The target is a DUF3888 domain-containing protein from Bacillales.

Target sequence: MRRPSILLVSITLLFLITTKVYSQDELTREKLLEETLLVRFDPTILEITDKLFMCERIIDIKRVDGDRKHEITIEVVTFEQAHSPPYDLFRITLIDTPSEINVINVKRARNLSTEQLNKHCGFKEGDM

Starting nanobody (both chains numbered sequentially): QVQLVESGGGLVQPGGSLRLSCAASGSFFGIRLIGWYRQAPGEQRESVASMFLAFKEIYADSVKGRFTISRDNAKNTVALQMNSLKPEDTAVYYCHAISASRPGFASYWGQGTQVTVSS

In silico complex, binder last:
Amino acid sequence: MRRPSILLVSITLLFLITTKVYSQDELTREKLLEETLLVRFDPTILEITDKLFMCERIIDIKRVDGDRKHEITIEVVTFEQAHSPPYDLFRITLIDTPSEINVINVKRARNLSTEQLNKHCGFKEGDM
Amino acid sequence: QVQLVESGGGLVQPGGSLRLSCAASGSFFGIRLIGWYRQAPGEQRESVASMFLAFKEIYADSVKGRFTISRDNAKNTVALQMNSLKPEDTAVYYCHAISASRPGFASYWGQGTQVTVSS
């Protein structure tokens, strides 16, 4: 009873370790779906910001009226030539339908600090 | 990890044309900005032409109408067609790429190719 229990625990720990390592390196289906959707909105985002941008992500999605109309909130960080400051945070809310994309709200936080930029973009210290 | 290799530089007479090519090897996915910079002796490196998100073309004012950037996704190459070349276009031309991924960027530079516009 002691030996089988010890062996069972060891097998379980090895399984958990290997599962964790394996899953750390894979792009999830959710991340790929987000990427696919963001690429669709790139021209709309660029028209709104009128600046090059990075660190785009979808922060909220809601059904508005059935399954063909969605309210989507996107964040991006804009930059100047050569990825230089000022860095501005845009939060863009749009309505997406089969026939059109309508921007309904835009918020802008100007001149992010390095700390704010790193938090929003997930940058490690020294990346910028 | 992207490696960039330029080709197509050389000597040309004023009014002539050259086509630069930049081949990207390794993981080409995730490139957000790719393009061309140039540097003449004693000058700072300057942006010439870039392509943002595979659709938005950006040109320096000094080359608009004369230079055209293009991308061939099948070959993982970016080209710069340079027409109506002037002596002031003489420089080393560098391919430059920026990969954006979480949590950050990576910036990649080619080795450079010399373009000389002279009689």
């Amino acid at each position: 009873m002691r030996r089988p229990s010890i062996l069972l625990v060891s097998i379980t720990l090895l399984f958990l370790i290997t599962t964790k390592v394996y899953s750390q390196d894979e792009l999830t289906r959710e991340k790929l779906l987000e990427e696919t959707l963001l690429v669709r909105f790139d021209p709309t985002i660029l028209e709104i910001t009128d600046k090059l941008f990075m660190c785009e992500r979808i922060i909220d999605i809601k059904r508005v009226d059935g399954d063909r109309k969605h309210e989507i909130t996107i964040e991006v960080v804009t930059f100047e030539q050569a990825h230089s400051p000022p860095y501005d945070l845009f939060r863009i809310t749009l309505i997406d339908t089969p026939s059109e994309i309508n921007v309904i709200n835009v918020k802008r936080a100007r001149n992010l600090s390095t700390e704010q930029l790193n938090k929003h973009c997930g940058f490690k210290e020294g990346d910028m | 990890q992207v490696q960039l290799v330029e080709s197509g530089g050389g000597l040309v007479q004023p009014g002539g044309s050259l086509r630069l090519s930049c081949a990207a090897s390794g993981s080409f996915f995730g490139i957000r900005l790719i393009g061309w910079y140039r540097q003449a002796p004693g000058e700072q490196r300057e942006s010439v032409a870039s392509m943002f998100l595979a659709f938005k073309e950006i040109y320096a004012d000094s080359v608009k109408g004369r230079f055209t950037i293009s991308r061939d996704n099948a070959k993982n190459t970016v080209a710069l067609q340079m027409n109506s070349l002037k002596p002031e276009d003489t420089a080393v031309y560098y391919c430059h790429a920026i990969s954006a991924s979480r949590p950050g960027f990576a910036s990649y530079w080619g080795q450079g190719t010399q373009v000389t516009v002279s009689s």

All structures and binding effects described here were predicted by computation, not measured.

## Trial 1: Positions 52 and 103

The binder's Phe52 was changed to Pro and Pro103 to Lys. In CDR2, Phe52 had packed against target Leu52 and Phe53, while Pro103 in CDR3 only grazed target Cys121, Gly122, Phe123 and Asp127. The variant ranked worse than the starting design and was dropped. Its placement on the target was uncertain. Losing an aromatic ring from a hydrophobic contact was a plausible cause, though the substitutions were not separated.

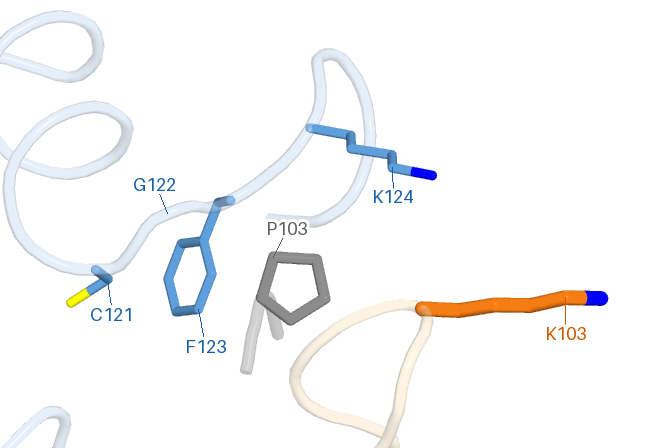
Pro103 to Lys near target Cys121 to Lys124, laid onto the earlier pose, with the old side chain gray, the new one orange and target residues blue. Each close-up shows one of several predicted models, with close polar atoms joined by dashes; only those that persist from model to model count as bonds in the text.

## Trial 2: Positions 32, 52 and 56

Three binder substitutions came together: Arg32 to Gly, Phe52 to Leu and Lys56 to Arg. Arg32 in CDR1 had formed a salt bridge with target Glu56, Phe52 lay against target Leu52 and Phe53, and Lys56 against target Leu46. The set was predicted to destabilize the complex and was discarded. No reliable pose emerged. Glycine cannot form the salt bridge and leucine offers less surface than phenylalanine, so either might have contributed.

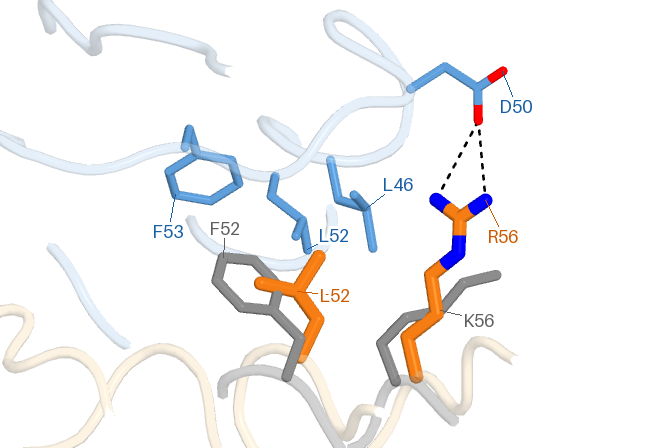
Phe52 to Leu and Lys56 to Arg beside target Leu46, Asp50, Leu52 and Phe53.

## Trial 3: Positions 32, 53 and 104

Binder Arg32, the partner of target Glu56, went to Thr. Alongside it came Leu53 to Gly, at a residue resting on target Asp42 and Phe53, and Gly104 to Arg, at one brushing target Phe123. This variant ranked worse, leaving the starting sequence as the working design. Its binding position was unresolved, perhaps because a charge pair and a hydrophobic side chain disappeared together.

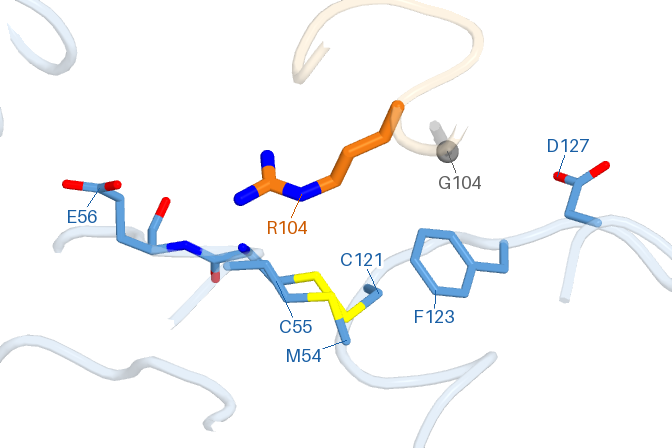
Gly104 to Arg, laid onto the earlier pose, near target Met54, Glu56, Phe123 and Asp127.

## Trial 4: Position 98

In the binder's CDR3, Ile98, which packed against target His83, was changed to Phe. The substitution was predicted to stabilize the complex and entered the working design. The ring kept the His83 contact and also reached target Met54 and Phe79, probably filling a largely hydrophobic site better than isoleucine. Elsewhere, binder Ala100 gained contact with target Met54, and binder Pro103 made a backbone-to-backbone hydrogen bond with target Lys124.

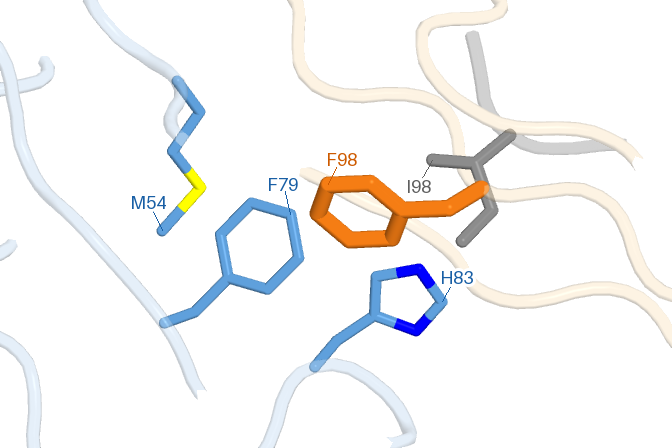
Ile98 to Phe among target Met54, Phe79 and His83.

## Trial 5: Position 53

Binder Leu53, lying against target Asp42 and Phe53, went to Met. The result ranked worse, so leucine stayed. Methionine touched the same residues, but the hydrogen bonds from binder Arg32 to the target Phe53 backbone and from binder Pro103 to target Lys124 were lost. The longer, more flexible side chain may have seated the binder differently.

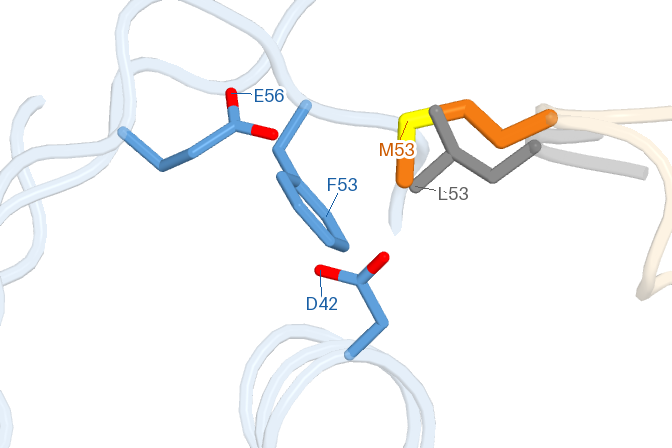
Leu53 to Met near target Asp42, Phe53 and Glu56.

## Trial 6: Positions 105 and 107

The binder's CDR3 received Phe105 to Ala and Ser107 to Asp. Phe105 had packed against target Phe123 and Met128, while Ser107 scarcely reached target His83. Together they were predicted to stabilize the complex, and both were carried forward. Ala105 retained only the Phe123 contact, Asp107 settled against His83, and the binder's framework Tyr37 gained packing with target Ala82. Aspartate can accept a hydrogen bond from histidine, and a smaller residue 105 may have allowed a closer approach, but neither could be credited alone.

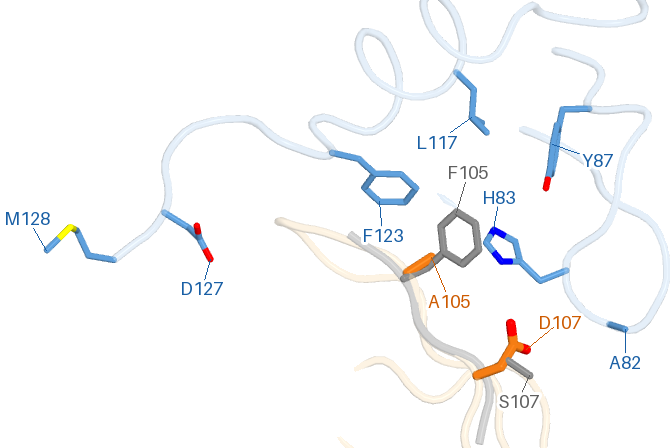
Phe105 to Ala and Ser107 to Asp, with target residues including Ala82, His83, Phe123 and Met128.

## Trial 7: Position 52

Binder Phe52, by now touching target Leu46, Leu52 and Phe53, was changed to Tyr. The variant ranked far worse and was set aside. Tyrosine kept both leucine contacts but lost target Phe53. Binder Arg32 and Ala100 also left target Met54, and the backbone bond to target Lys124 disappeared. This snug hydrophobic site probably could not accommodate the added hydroxyl without shifting the binder.

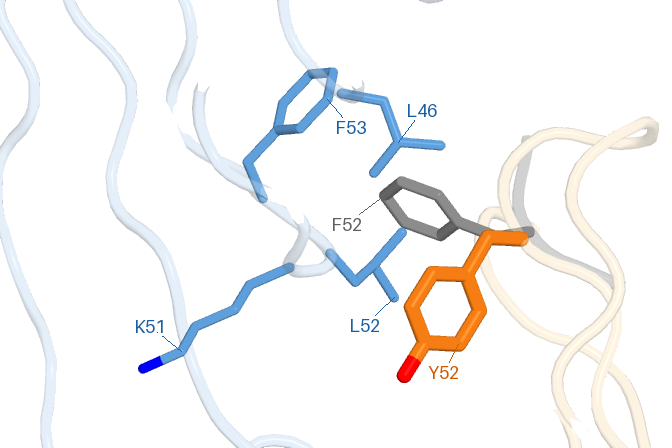
Phe52 to Tyr beside target Leu46, Lys51, Leu52 and Phe53.

## Trial 8: Position 101

Binder Ser101, in marginal contact with target Phe123, went to Thr. The ranking stayed about the same, and serine was retained. Threonine remained just as peripheral, so its extra methyl group apparently added little. Binder Tyr37 lost its packing and hydrogen bond with target Ala82, without an evident penalty.

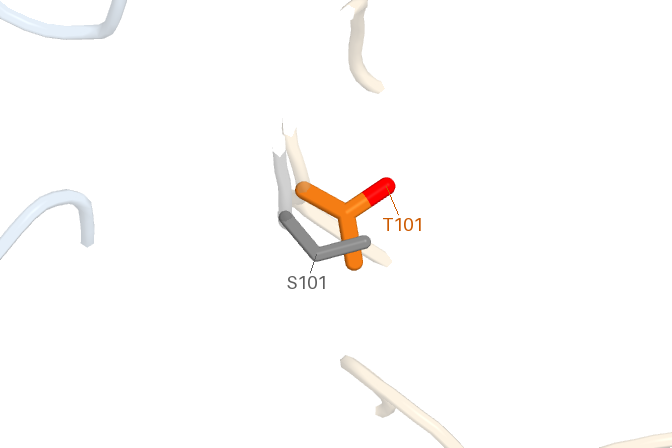
Ser101 to Thr, with no target residue close enough to be drawn.

## Trial 9: Position 29

Phe29 in the binder's CDR1, which had no consistent target contact, was changed to Gly. Predicted stability was essentially unchanged, and the working design stood. Glycine made no lasting contact either, suggesting that the ring had contributed little to the interface.

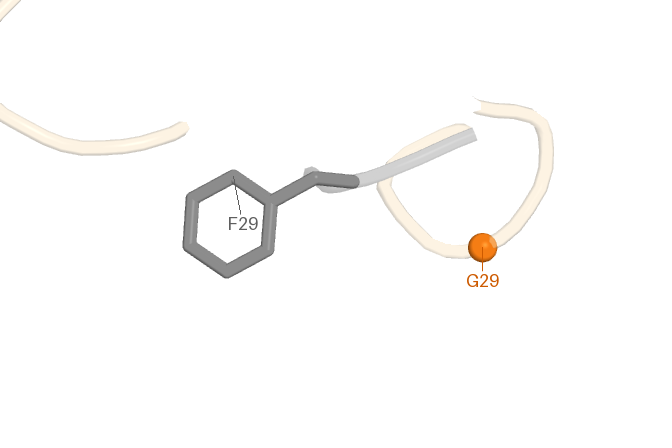
Phe29 to Gly, with the old binder laid onto the new pose and no target residue near enough to show.

## Trial 10: Positions 100 and 104

This trial paired binder Ala100 to Val with Gly104 to Ser. Ala100 had rested on target Met54, and Gly104 had skimmed target Phe123. The pair ranked about level with the working design and was not adopted. Val100 reached both Met54 and Phe123, Ser104 met target Asp127, and binder Phe29 touched target Glu35. Binder Tyr37, however, lost its hold on target Ala82, so gains and losses may have balanced.

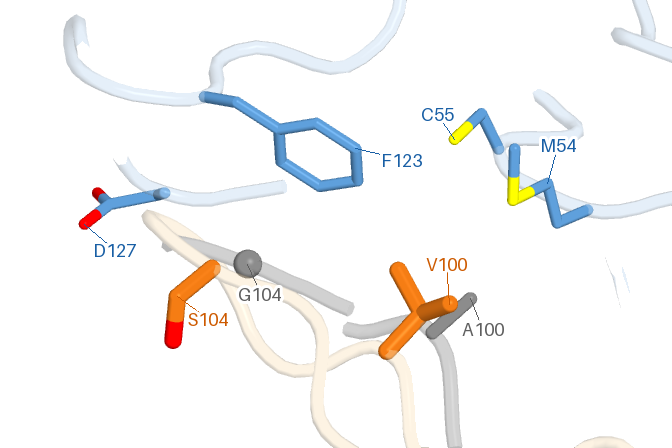
Ala100 to Val and Gly104 to Ser near target Met54, Cys55, Phe123 and Asp127.

## Trial 11: Position 29

Binder Phe29, without a regular partner in the working design, went to Arg. The ranking hardly moved, and phenylalanine remained. Arginine found no steady partner either. Similar outcomes for aromatic, tiny and charged residues suggested a position outside the main interface.

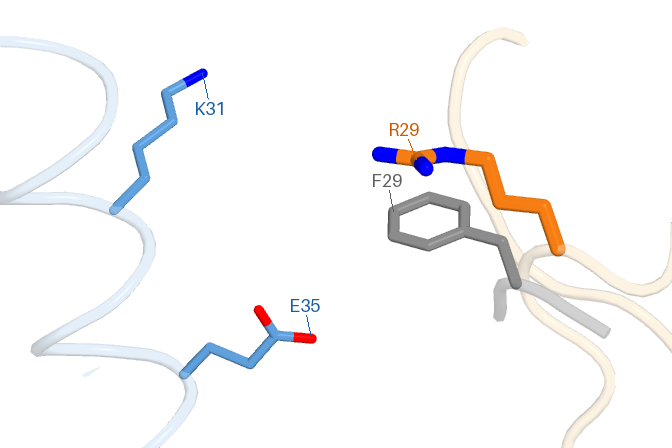
Phe29 to Arg, with target Lys31 and Glu35.

## Trial 12: Positions 50 and 55

In the binder's CDR2, Ser50 was changed to Phe and Phe55 to Asn. Ser50 had lightly touched target Gln81, while Phe55 covered target Asp42, Pro43 and Leu46. The pair was predicted to destabilize the complex greatly and was rejected. Neither new residue held a contact, binder Phe52 lost target Leu46, and binder Arg32 lost its bond to the target Phe53 backbone. Small, polar asparagine probably covered the helix poorly, although bulk at position 50 could also have interfered.

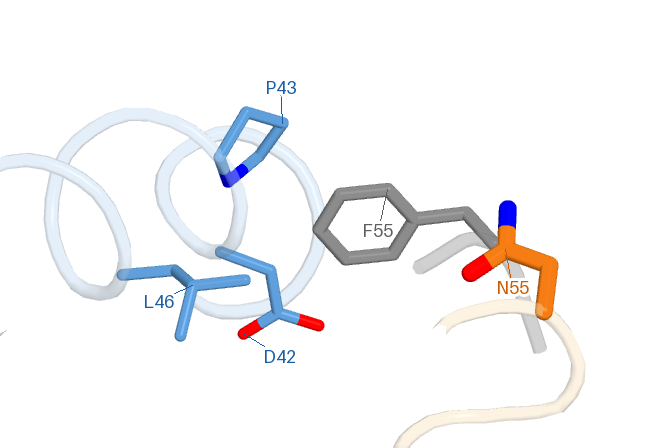
Phe55 to Asn facing target Asp42, Pro43 and Leu46.

## Trial 13: Positions 55, 103 and 104

The binder substitutions were Phe55 to Trp, Pro103 to Lys and Gly104 to Ser. Phe55 had packed against target Asp42, Pro43 and Leu46, Pro103 had shared a backbone hydrogen bond with target Lys124, and Gly104 had grazed target Phe123. The combination ranked better and became the working design.

Trp55 lay on Pro43 and Leu46, and Ser104 on target Asp127. Lys103 gave up the backbone bond and only brushed the target loop, while binder Ala100 lost target Met54. Tryptophan's broad ring may have suited the nonpolar helix surface, but its share was not isolated. Lys103 was tolerated here, pointing suspicion in trial 1 toward Pro52.

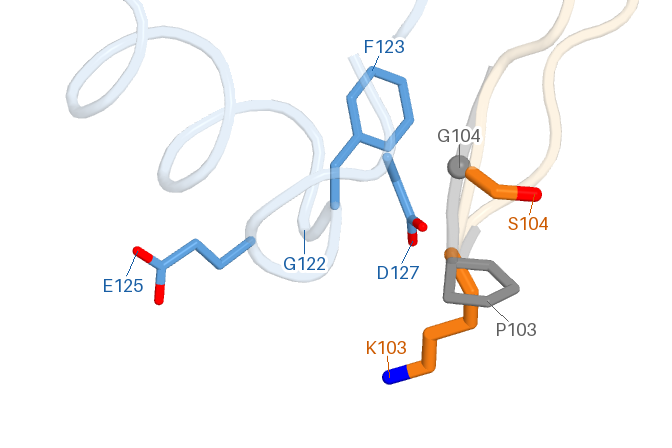
Pro103 to Lys and Gly104 to Ser beside target Gly122, Phe123, Glu125 and Asp127.

## Trial 14: Positions 53, 98 and 102

Binder Leu53 went to Val, Phe98 to Asp and Arg102 to Lys. Leu53 had contacted target Asp42 and Phe53, Phe98 had packed among target Met54, Phe79 and His83, and Arg102 had lain against the similarly charged target Lys31. The variant ranked far worse and was abandoned. It could not be placed with confidence. A carboxylate in the hydrophobic site of Phe98 was a likely liability, though shortening residue 53 might also have mattered.

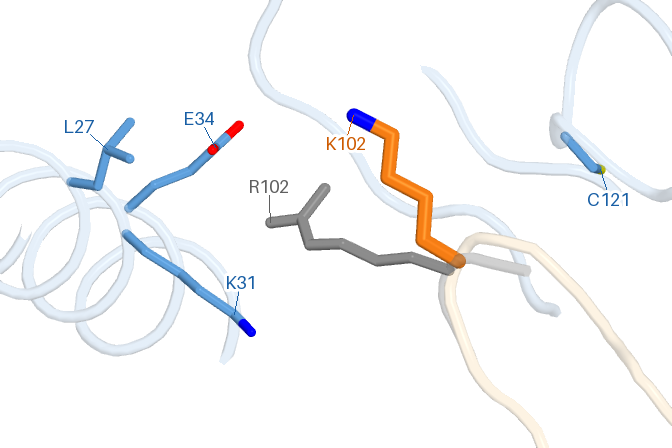
Arg102 to Lys near target Leu27, Lys31, Glu34 and Cys121.

## Trial 15: Positions 53 and 98

Binder Leu53 to Tyr was combined with Phe98 to Leu. The old residues had touched target Asp42 and Phe53, and target Met54, Phe79 and His83, respectively. A large destabilization was predicted, and neither substitution was kept. No dependable pose was found. Tyrosine may have crowded its site, or leucine, like the original isoleucine, may have underfilled the space occupied by Phe98.

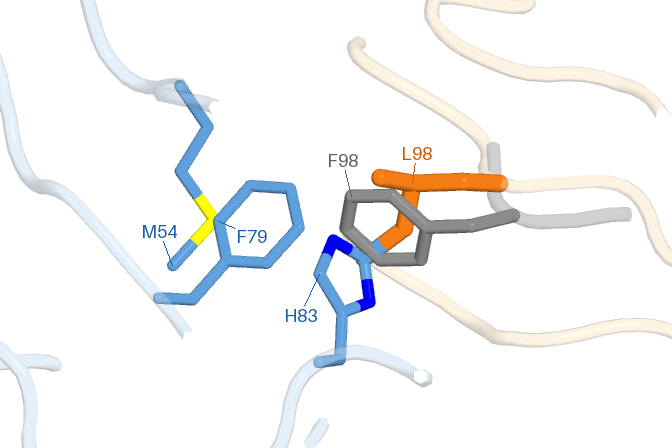
Phe98 to Leu among target Met54, Phe79 and His83.

## Trial 16: Position 52

Binder Phe52 to Tyr was tried in the updated working design, where the ring still met target Leu46, Leu52 and Phe53. It again ranked far worse and was dropped. The Phe53 contact vanished, binder Arg32 and Phe98 lost target Met54, and binder Ser104 lost target Asp127. The same penalty in two backgrounds supported the inference that the hydroxyl did not fit.

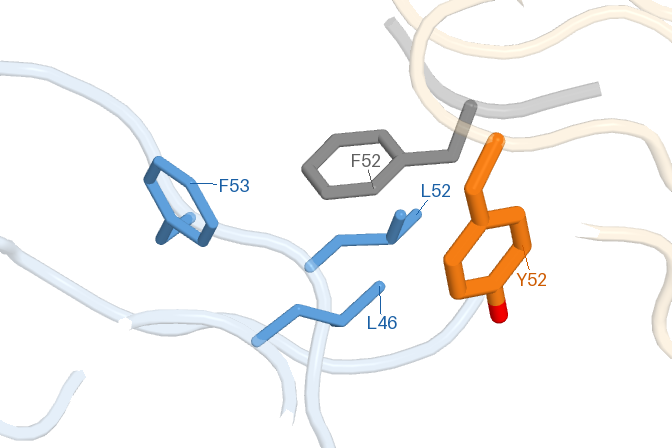
Phe52 to Tyr against target Leu46, Leu52 and Phe53.

## Trial 17: Position 102

Binder Arg102, whose positive charge sat close to target Lys31, was changed to Asp. The variant ranked about the same, so arginine stayed. Aspartate replaced the like-charge pairing with a salt bridge to Lys31. The contacts did not explain the absence of a gain, although water often weakens charge interactions at protein surfaces.

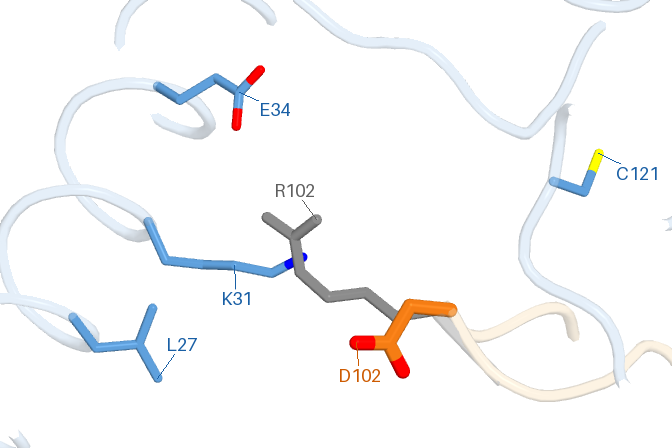
Arg102 to Asp near target Leu27, Lys31, Glu34 and Cys121.

## Trial 18: Positions 32 and 101

Binder Arg32 went to Tyr and Ser101 to Asp. Arg32 had hydrogen-bonded to the target Phe53 backbone, packed against target Met54 and formed a salt bridge with target Glu56. Ser101 had only skimmed target Phe123. The pair was predicted to destabilize the complex and was not retained. Tyr32 kept only the Met54 contact and Asp101 stayed peripheral, making the loss of arginine's polar interactions the likelier, though unproven, cause.

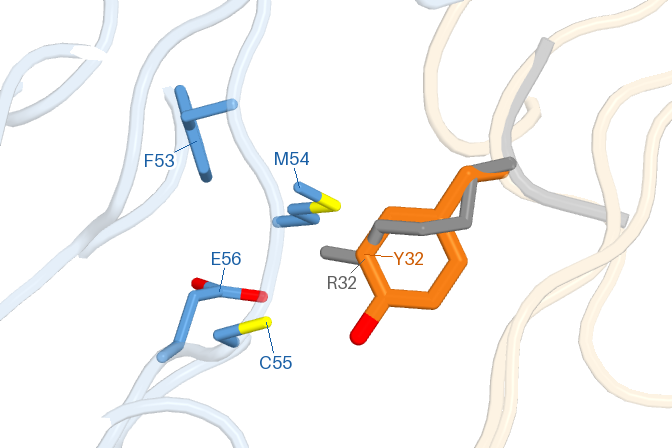
Arg32 to Tyr beside target Phe53, Met54, Cys55 and Glu56.

## The final design and the target's preferences

The best design came from trial 13 and carried Phe55 to Trp, Ile98 to Phe, Pro103 to Lys, Gly104 to Ser, Phe105 to Ala and Ser107 to Asp. It ranked far better than the start, with moderate confidence in its predicted interface.

Final sequence: QVQLVESGGGLVQPGGSLRLSCAASGSFFGIRLIGWYRQAPGEQRESVASMFLAWKEIYADSVKGRFTISRDNAKNTVALQMNSLKPEDTAVYYCHAFSASRKSAADYWGQGTQVTVSS

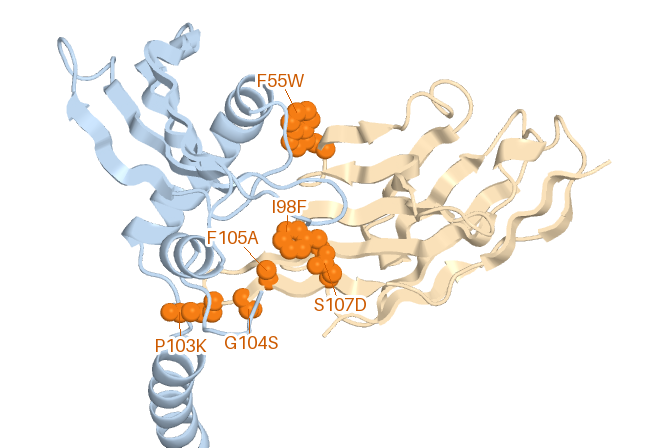
The final complex, with the target pale blue, the binder pale orange and side chains that differ from the start as orange spheres.

The predictions favored well-fitted hydrophobic side chains at two sites. In CDR2, binder Phe52, Leu53 and a large aromatic at 55 together covered target Asp42, Pro43, Leu46, Leu52 and Phe53. In CDR3, binder Phe98 packed among target Met54, Phe79 and His83, and was the only substitution shown to help on its own.

Around these sites, the predictions favored keeping binder Arg32 for target Glu56 and the Phe53 backbone. Binder Ala105 and Asp107 were favored as a pair, with Asp107 finally hydrogen-bonded to target His83 and framework Tyr37 to target Gln81 and the Ala82 backbone. The single substitutions tried at binder positions 29, 101 and 102 made little difference.

The clearest things to avoid in the binder were tyrosine at 52 and, less severely, methionine at 53. Combinations that removed Arg32, put a small polar residue at 55 or took away the ring at 98 were also predicted to weaken binding.